# Nanobody changes against a cyanobacterial acyl carrier protein

The starting design is a 114-residue nanobody that sits on helix and loop residues of an acyl carrier protein from Cyanophyceae, mainly through CDR2. Every structure and binding outcome here is computed, and none is measured.

Target: MWRSLKNFFSSLWTYSDLSPDLRMRGRVNKALRHRPNLTVTEWHQTLWQSHEVAEVISEFVYQKMRAYSGVEFGRVRPGDRLNEDLHLPLICWFDWESSFCEEFYNSFGIDLEMAFDAGEFTTLGDLVLFLNRQLLSVNHS

Starting design: QVQLVESGGGLVQAGGSLRLSCAASGSISSYLILGWYRQAPGKQRELVAAILSDGYTNYADSVKGRFTLSRDNAKNTVYLQMNSLKPEDTAVYYCNVKGKHRYWGQGTQVTVSS

The two are predicted to dock like this:
Amino acid sequence: MWRSLKNFFSSLWTYSDLSPDLRMRGRVNKALRHRPNLTVTEWHQTLWQSHEVAEVISEFVYQKMRAYSGVEFGRVRPGDRLNEDLHLPLICWFDWESSFCEEFYNSFGIDLEMAFDAGEFTTLGDLVLFLNRQLLSVNHS
Amino acid sequence: QVQLVESGGGLVQAGGSLRLSCAASGSISSYLILGWYRQAPGKQRELVAAILSDGYTNYADSVKGRFTLSRDNAKNTVYLQMNSLKPEDTAVYYCNVKGKHRYWGQGTQVTVSS
């Protein structure tokens, strides 16, 4: 009976949804390996500046998503799909959205709360443009 | 150090086409980023199009669908095909390559008359 309790508690605390899927993370990085790994400055200047994205927004996304996902983000492109190509729900920490919104507030003073739903974004470009709009709306008000 | 020479600029009527070429004095396959910038009088230089070493391309919103960037590594040449030209496209066009360092061409004038 008491040996069964150890197994029960182990199954409760070993669920993979509490930690990133490291095998999937490896597969995502392998799939991107043929792409040049841009620095954060090159990533902004080459991919985002021509679309009027503020440098602070592209830098935030680059640094935070690299930290949460373990993906070499200099290889990620605006058209990459967050679920189907990057597999973010599997490779990020289980509650990365809460940390992302908290860090966005700490950086920009903007509360994303009900406006932020990662499931509403198809591509990285959708996410970046959404965040840029939040920054621009505050600066115009 | 590489030298870049643009050609193919000129005067064209609105709705017309031009093809810009950028010949490099050395191999372009070693650069991470190859691109075209433009600068109209009184305006800041802006990115028009870029191509990465793996073939990924990015275009400014104002030219997407009208301009096509390509490269020929064997000829060390980058091209910009410009279709459906508008007076707003009038500018000096500069070739640019980026690896460890960034290098610029001297520029070629494109003028689109209405």

Numbering is sequential along each chain, not by an antibody scheme. In CDR2, Leu52, Asp54 and Tyr56 cover target Arg35, Pro36, Leu47 and Arg77, while Asn58 hydrogen-bonds to target Thr46, Ser50 and His51. Ile33 in CDR1 rests on target Leu38 and Glu42, and Lys98 in CDR3 forms a salt bridge with that glutamate. In the framework, the binder's Leu47 meets target Thr46 and Asp61 hydrogen-bonds to target His51. Each round makes a change to the template, the best design so far, and is compared with it.

Round 1. R102E reverses the charge of Arg102 in CDR3, which only grazes target Gln45. The variant's predicted affinity sinks far below the template's. It has no reliable pose, and so faint a contact does not explain the drop.

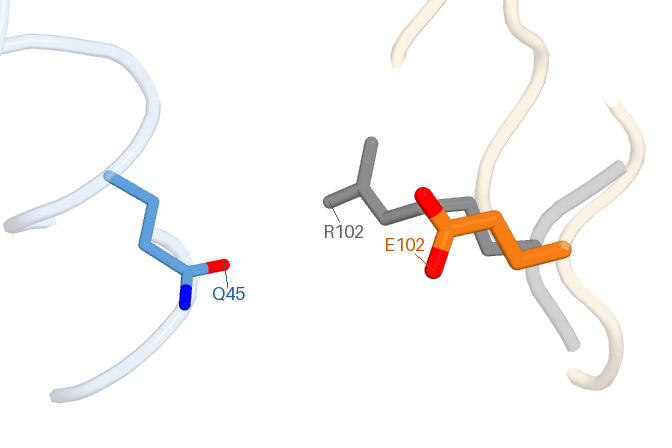
R102E laid onto the template's pose near target Gln45, with the old side chain gray, the new one orange and target residues blue. These views use one predicted model apiece and draw its polar contacts as dashes; only those that persist from model to model count as bonds in the text.

Round 2. Y56H replaces Tyr56 in CDR2, which lies against target Leu47 and Arg77. The prediction is that this variant binds much worse. No dependable placement emerges, perhaps because the smaller, more polar ring covers the leucine poorly.

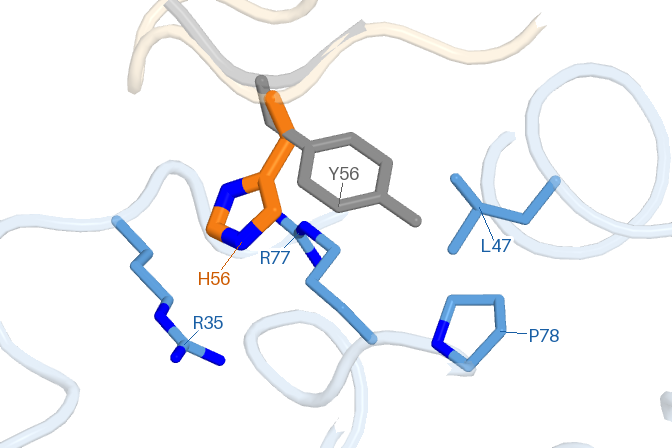
Y56H laid onto the template's pose, with target Arg35, Leu47, Arg77 and Pro78.

Round 3. N58Y replaces Asn58 in CDR2, which hydrogen-bonds to the target's Thr46 backbone, Ser50 and His51. The variant is expected to show far weaker binding than the template. Its position on the target is uncertain, and the large ring may not fit this polar site.

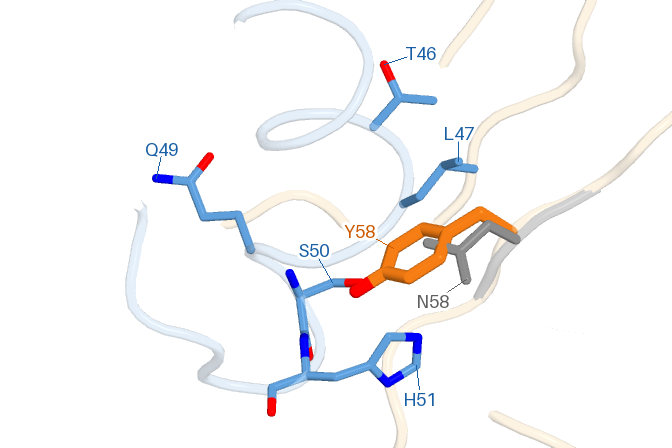
N58Y laid onto the template's pose, with target Thr46, Ser50 and His51.

Round 4. K100D reverses the charge of Lys100 in CDR3, which has no lasting contact with the target. In short, better binding is predicted, and K100D enters the template. Asp100 also stays clear of the target, so contacts do not account for the gain.

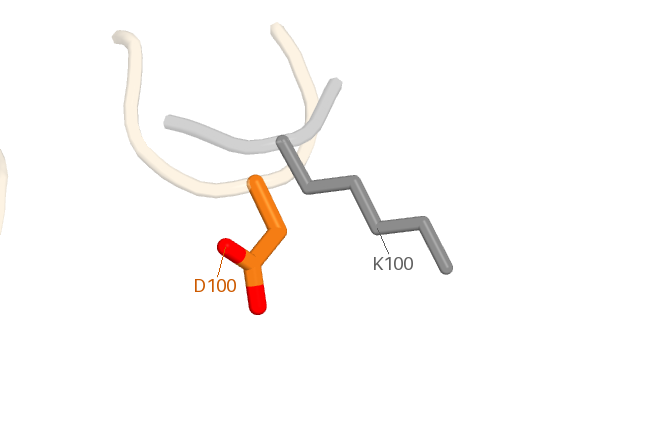
K100D, with no target residue close enough to draw.

Round 5. N58H puts a histidine in place of Asn58, the partner of target Thr46, Ser50 and His51. As modeled, it severely impairs binding. The complex cannot be placed with confidence. Histidine can form hydrogen bonds, so the difficulty, as with tyrosine, is probably the ring's bulk or shape.

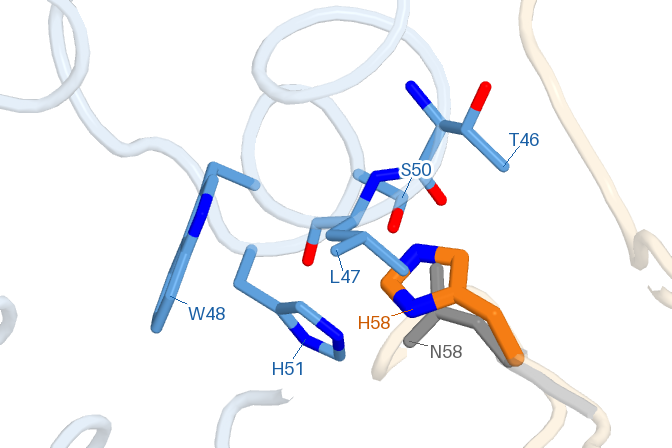
N58H laid onto the template's pose, with target Thr46, Ser50 and His51.

Round 6. L32K replaces Leu32 in CDR1, which rests on target Pro36 and Leu38 in the current template. The computed verdict is stabilizing for binding, and L32K is carried forward. Lys32 keeps that packing and adds a salt bridge to target Glu42, while the binder's Ile33 trades target Thr46 for Leu38. Lysine likely suits the site because its hydrocarbon stem can pack while its charged tip reaches the acid.

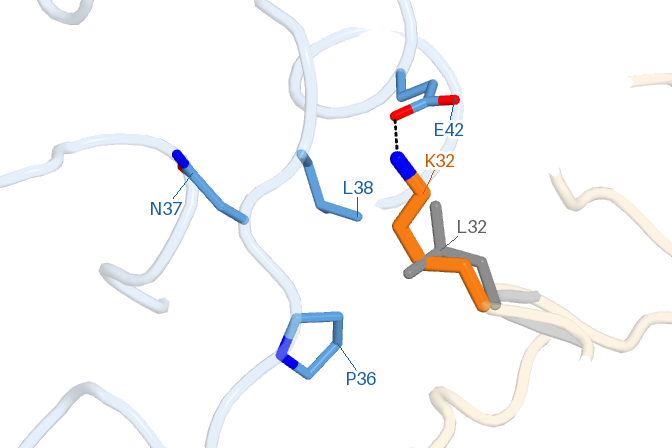
L32K with target Pro36, Leu38 and Glu42.

Round 7. L52Y enlarges Leu52 in CDR2, which sits against target Pro36 and Arg77. Predicted affinity falls well below the template's. No trustworthy pose results, possibly because tyrosine needs more room than the site offers.

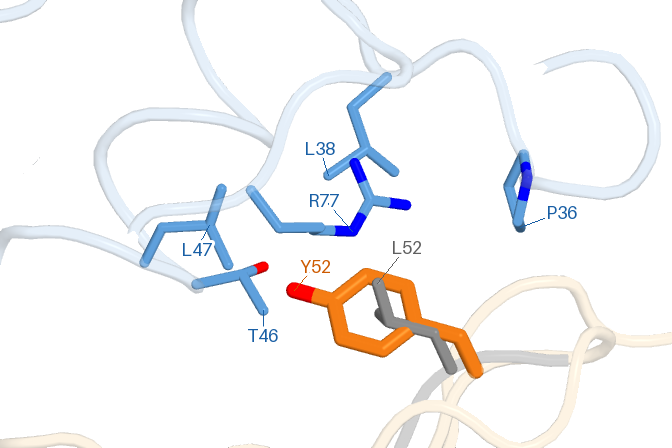
L52Y with target Pro36, Leu38, Thr46, Leu47 and Arg77.

Round 8. R102E is now made on the template carrying L32K+K100D, where Arg102 still just brushes target Gln45. This variant is predicted to bind better, and R102E joins the template. Glu102 makes no persistent contact, and the binder's Lys98 loses its salt bridge to target Glu42, so contacts leave the gain unexplained. The contrast with round 1 suggests that this change depends on the rest of the binder.

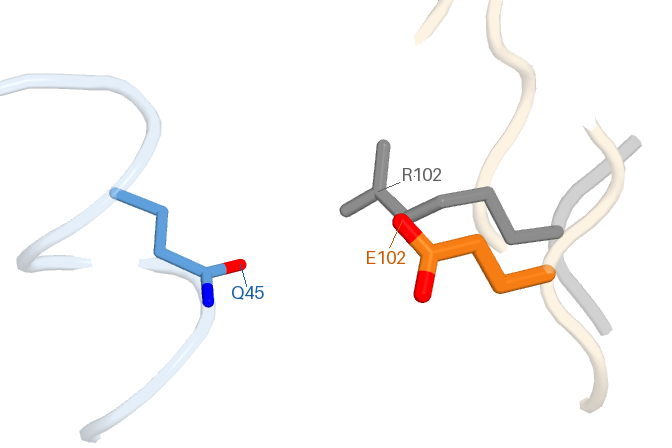
R102E with target Gln45.

Round 9. I33L replaces Ile33 in CDR1, which now nestles against target Leu38, Glu42 and Thr46. Weaker binding than the template's is expected. Leu33 reaches only Thr46. The side chains are the same size, so isoleucine's branch near the backbone probably fits this surface better.

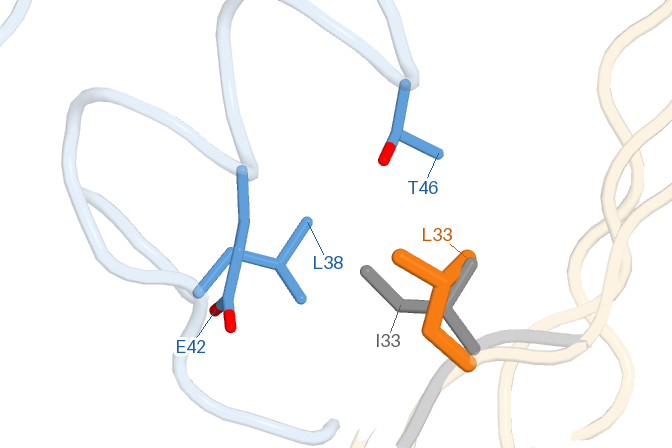
I33L with target Leu38, Glu42 and Thr46.

Round 10. L52Y is made on the updated template, where Leu52 still contacts target Pro36 and Arg77. The short version is much worse predicted binding. Tyr52 packs against target Pro36, Leu38, Thr46 and Leu47 and hydrogen-bonds to Thr46, and the binder's Asp54 gains a salt bridge to target Arg77. However, the binder's Ile33, Tyr56 and Asn58 lose their contacts with target Glu42, Leu47 and Ser50, respectively. The ring seems to win its own contacts by displacing its neighbors.

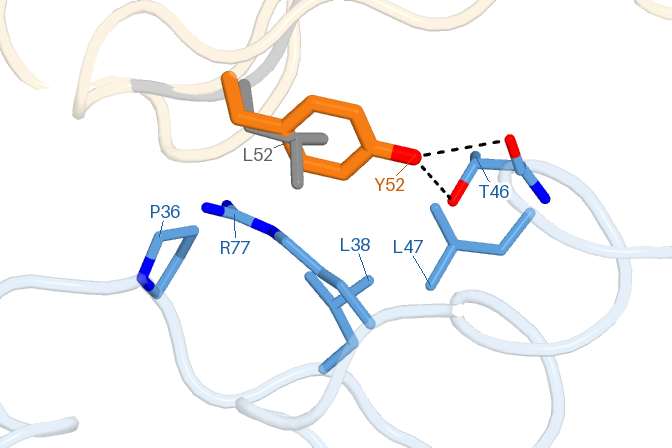
L52Y with target Pro36, Leu38, Thr46, Leu47 and Arg77.

Round 11. Y56H is made on the updated template, with Tyr56 still spanning target Leu47 and Arg77. In the model, it impairs binding. His56 keeps Arg77 but misses Leu47, and the binder's Leu52 slips off target Pro36. This fits round 2 and suggests that the larger ring helps hold CDR2 in place.

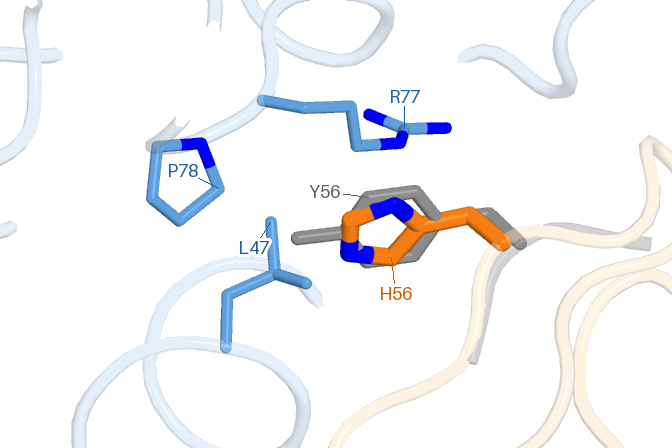
Y56H with target Leu47, Arg77 and Pro78.

Round 12. D54F replaces Asp54 in CDR2, which lies against target Arg35 and Pro36. The predicted verdict is strongly destabilizing. The pose is unresolved. Added bulk or the loss of negative charge beside an arginine could be responsible.

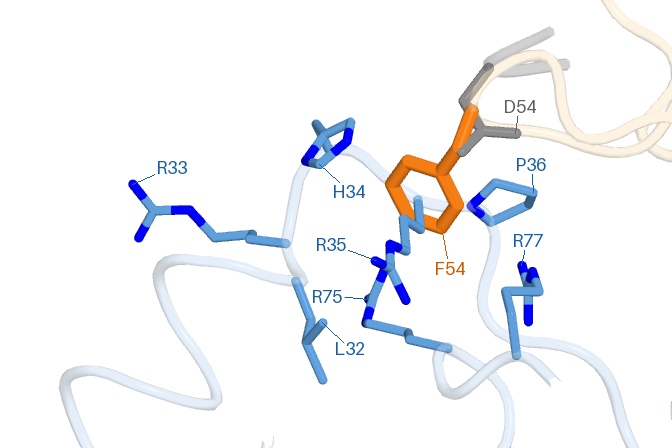
D54F laid onto the template's pose, with target Arg35, Pro36 and Arg77 among the residues drawn.

Round 13. D54S puts a small, neutral residue at the same contact with target Arg35 and Pro36. Computed affinity drops far below the template's, with no reliable pose. Bulk cannot explain this result, which points to the acid as important near the target's arginines, although Asp54 forms no salt bridge in the template.

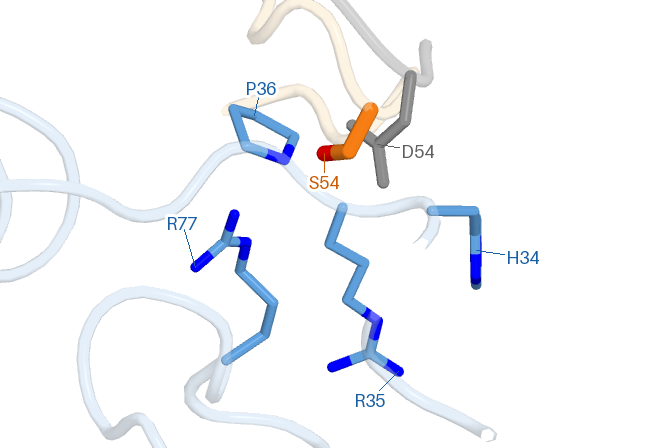
D54S laid onto the template's pose, with target His34, Arg35, Pro36 and Arg77.

Round 14. N58S shortens Asn58, which still bonds to the target's Thr46 backbone, Ser50 and His51. The variant is predicted to bind about the same, and the template keeps Asn58. Ser58 retains only the hydrogen bond to the Thr46 backbone, suggesting that the others are dispensable.

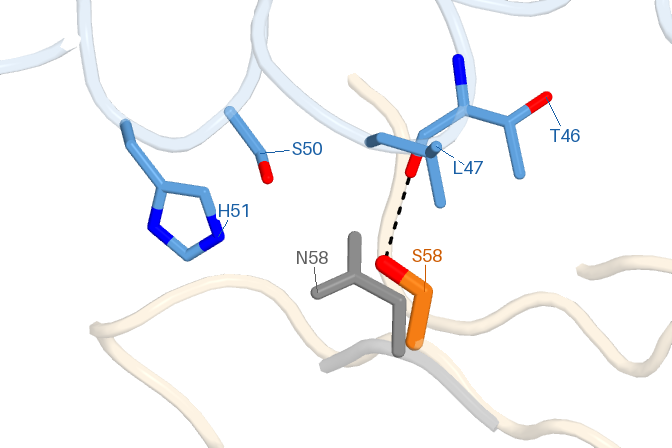
N58S with target Thr46, Leu47, Ser50 and His51.

Round 15. K32L restores leucine in place of Lys32, which touches target Pro36 and pairs with target Glu42. The variant is expected to show weaker binding than the template. Leu32 keeps the proline contact but cannot form the salt bridge, supporting that bridge as the source of the gain in round 6.

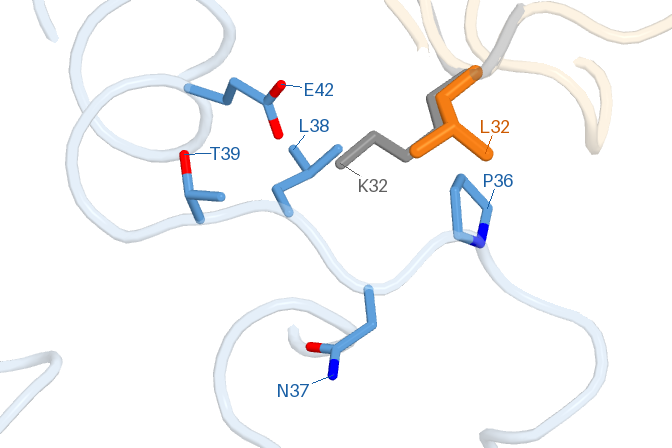
K32L with target Pro36, Leu38 and Glu42.

Round 16. N58Q lengthens Asn58, the hydrogen-bond partner of target Thr46, Ser50 and His51, by a methylene group. In brief, worse binding is predicted. Gln58 bonds only to His51. Taken with serine and the rings, this suggests that the position needs a short polar side chain that meets the Thr46 backbone.

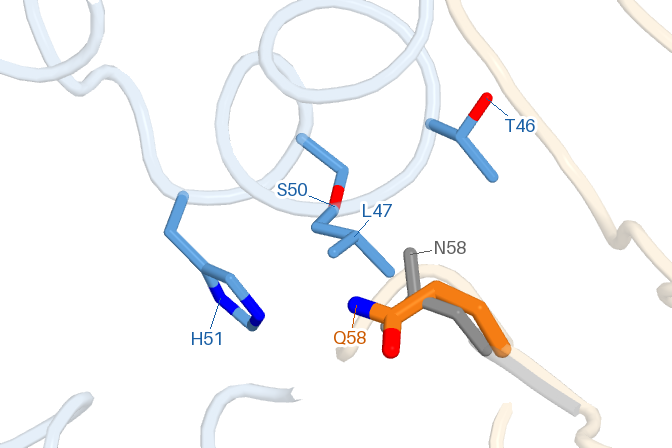
N58Q with target Thr46, Leu47, Ser50 and His51.

The best design overall is L32K+K100D+R102E. It has a confidently modeled interface and is predicted to bind far better than the starting design.

Final design: QVQLVESGGGLVQAGGSLRLSCAASGSISSYKILGWYRQAPGKQRELVAAILSDGYTNYADSVKGRFTLSRDNAKNTVYLQMNSLKPEDTAVYYCNVKGDHEYWGQGTQVTVSS

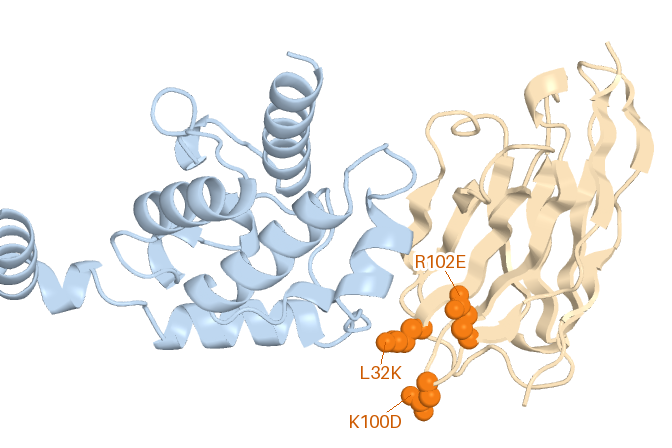
The final complex, with the target pale blue, the binder pale orange and the side chains that differ from the start as orange spheres.

Against this target, the predictions favor a CDR1 with lysine at 32, pairing with target Glu42, and isoleucine at 33, fitting target Leu38, Glu42 and Thr46. In CDR2 they favor leucine at 52 against target Pro36 and Arg77, aspartate at 54 beside target Arg35, tyrosine at 56 across target Leu47 and Arg77, and asparagine or serine at 58 for the target's Thr46 backbone. The binder's Leu47 and Asp61 also contact the target but are never varied. Acids at 100 and 102 in CDR3 are favored without steady contacts, the latter only on the template carrying L32K+K100D. The predictions disfavor leucine at 32 or 33, tyrosine at 52, loss of the acid at 54, histidine at 56, and rings or a longer amide at 58.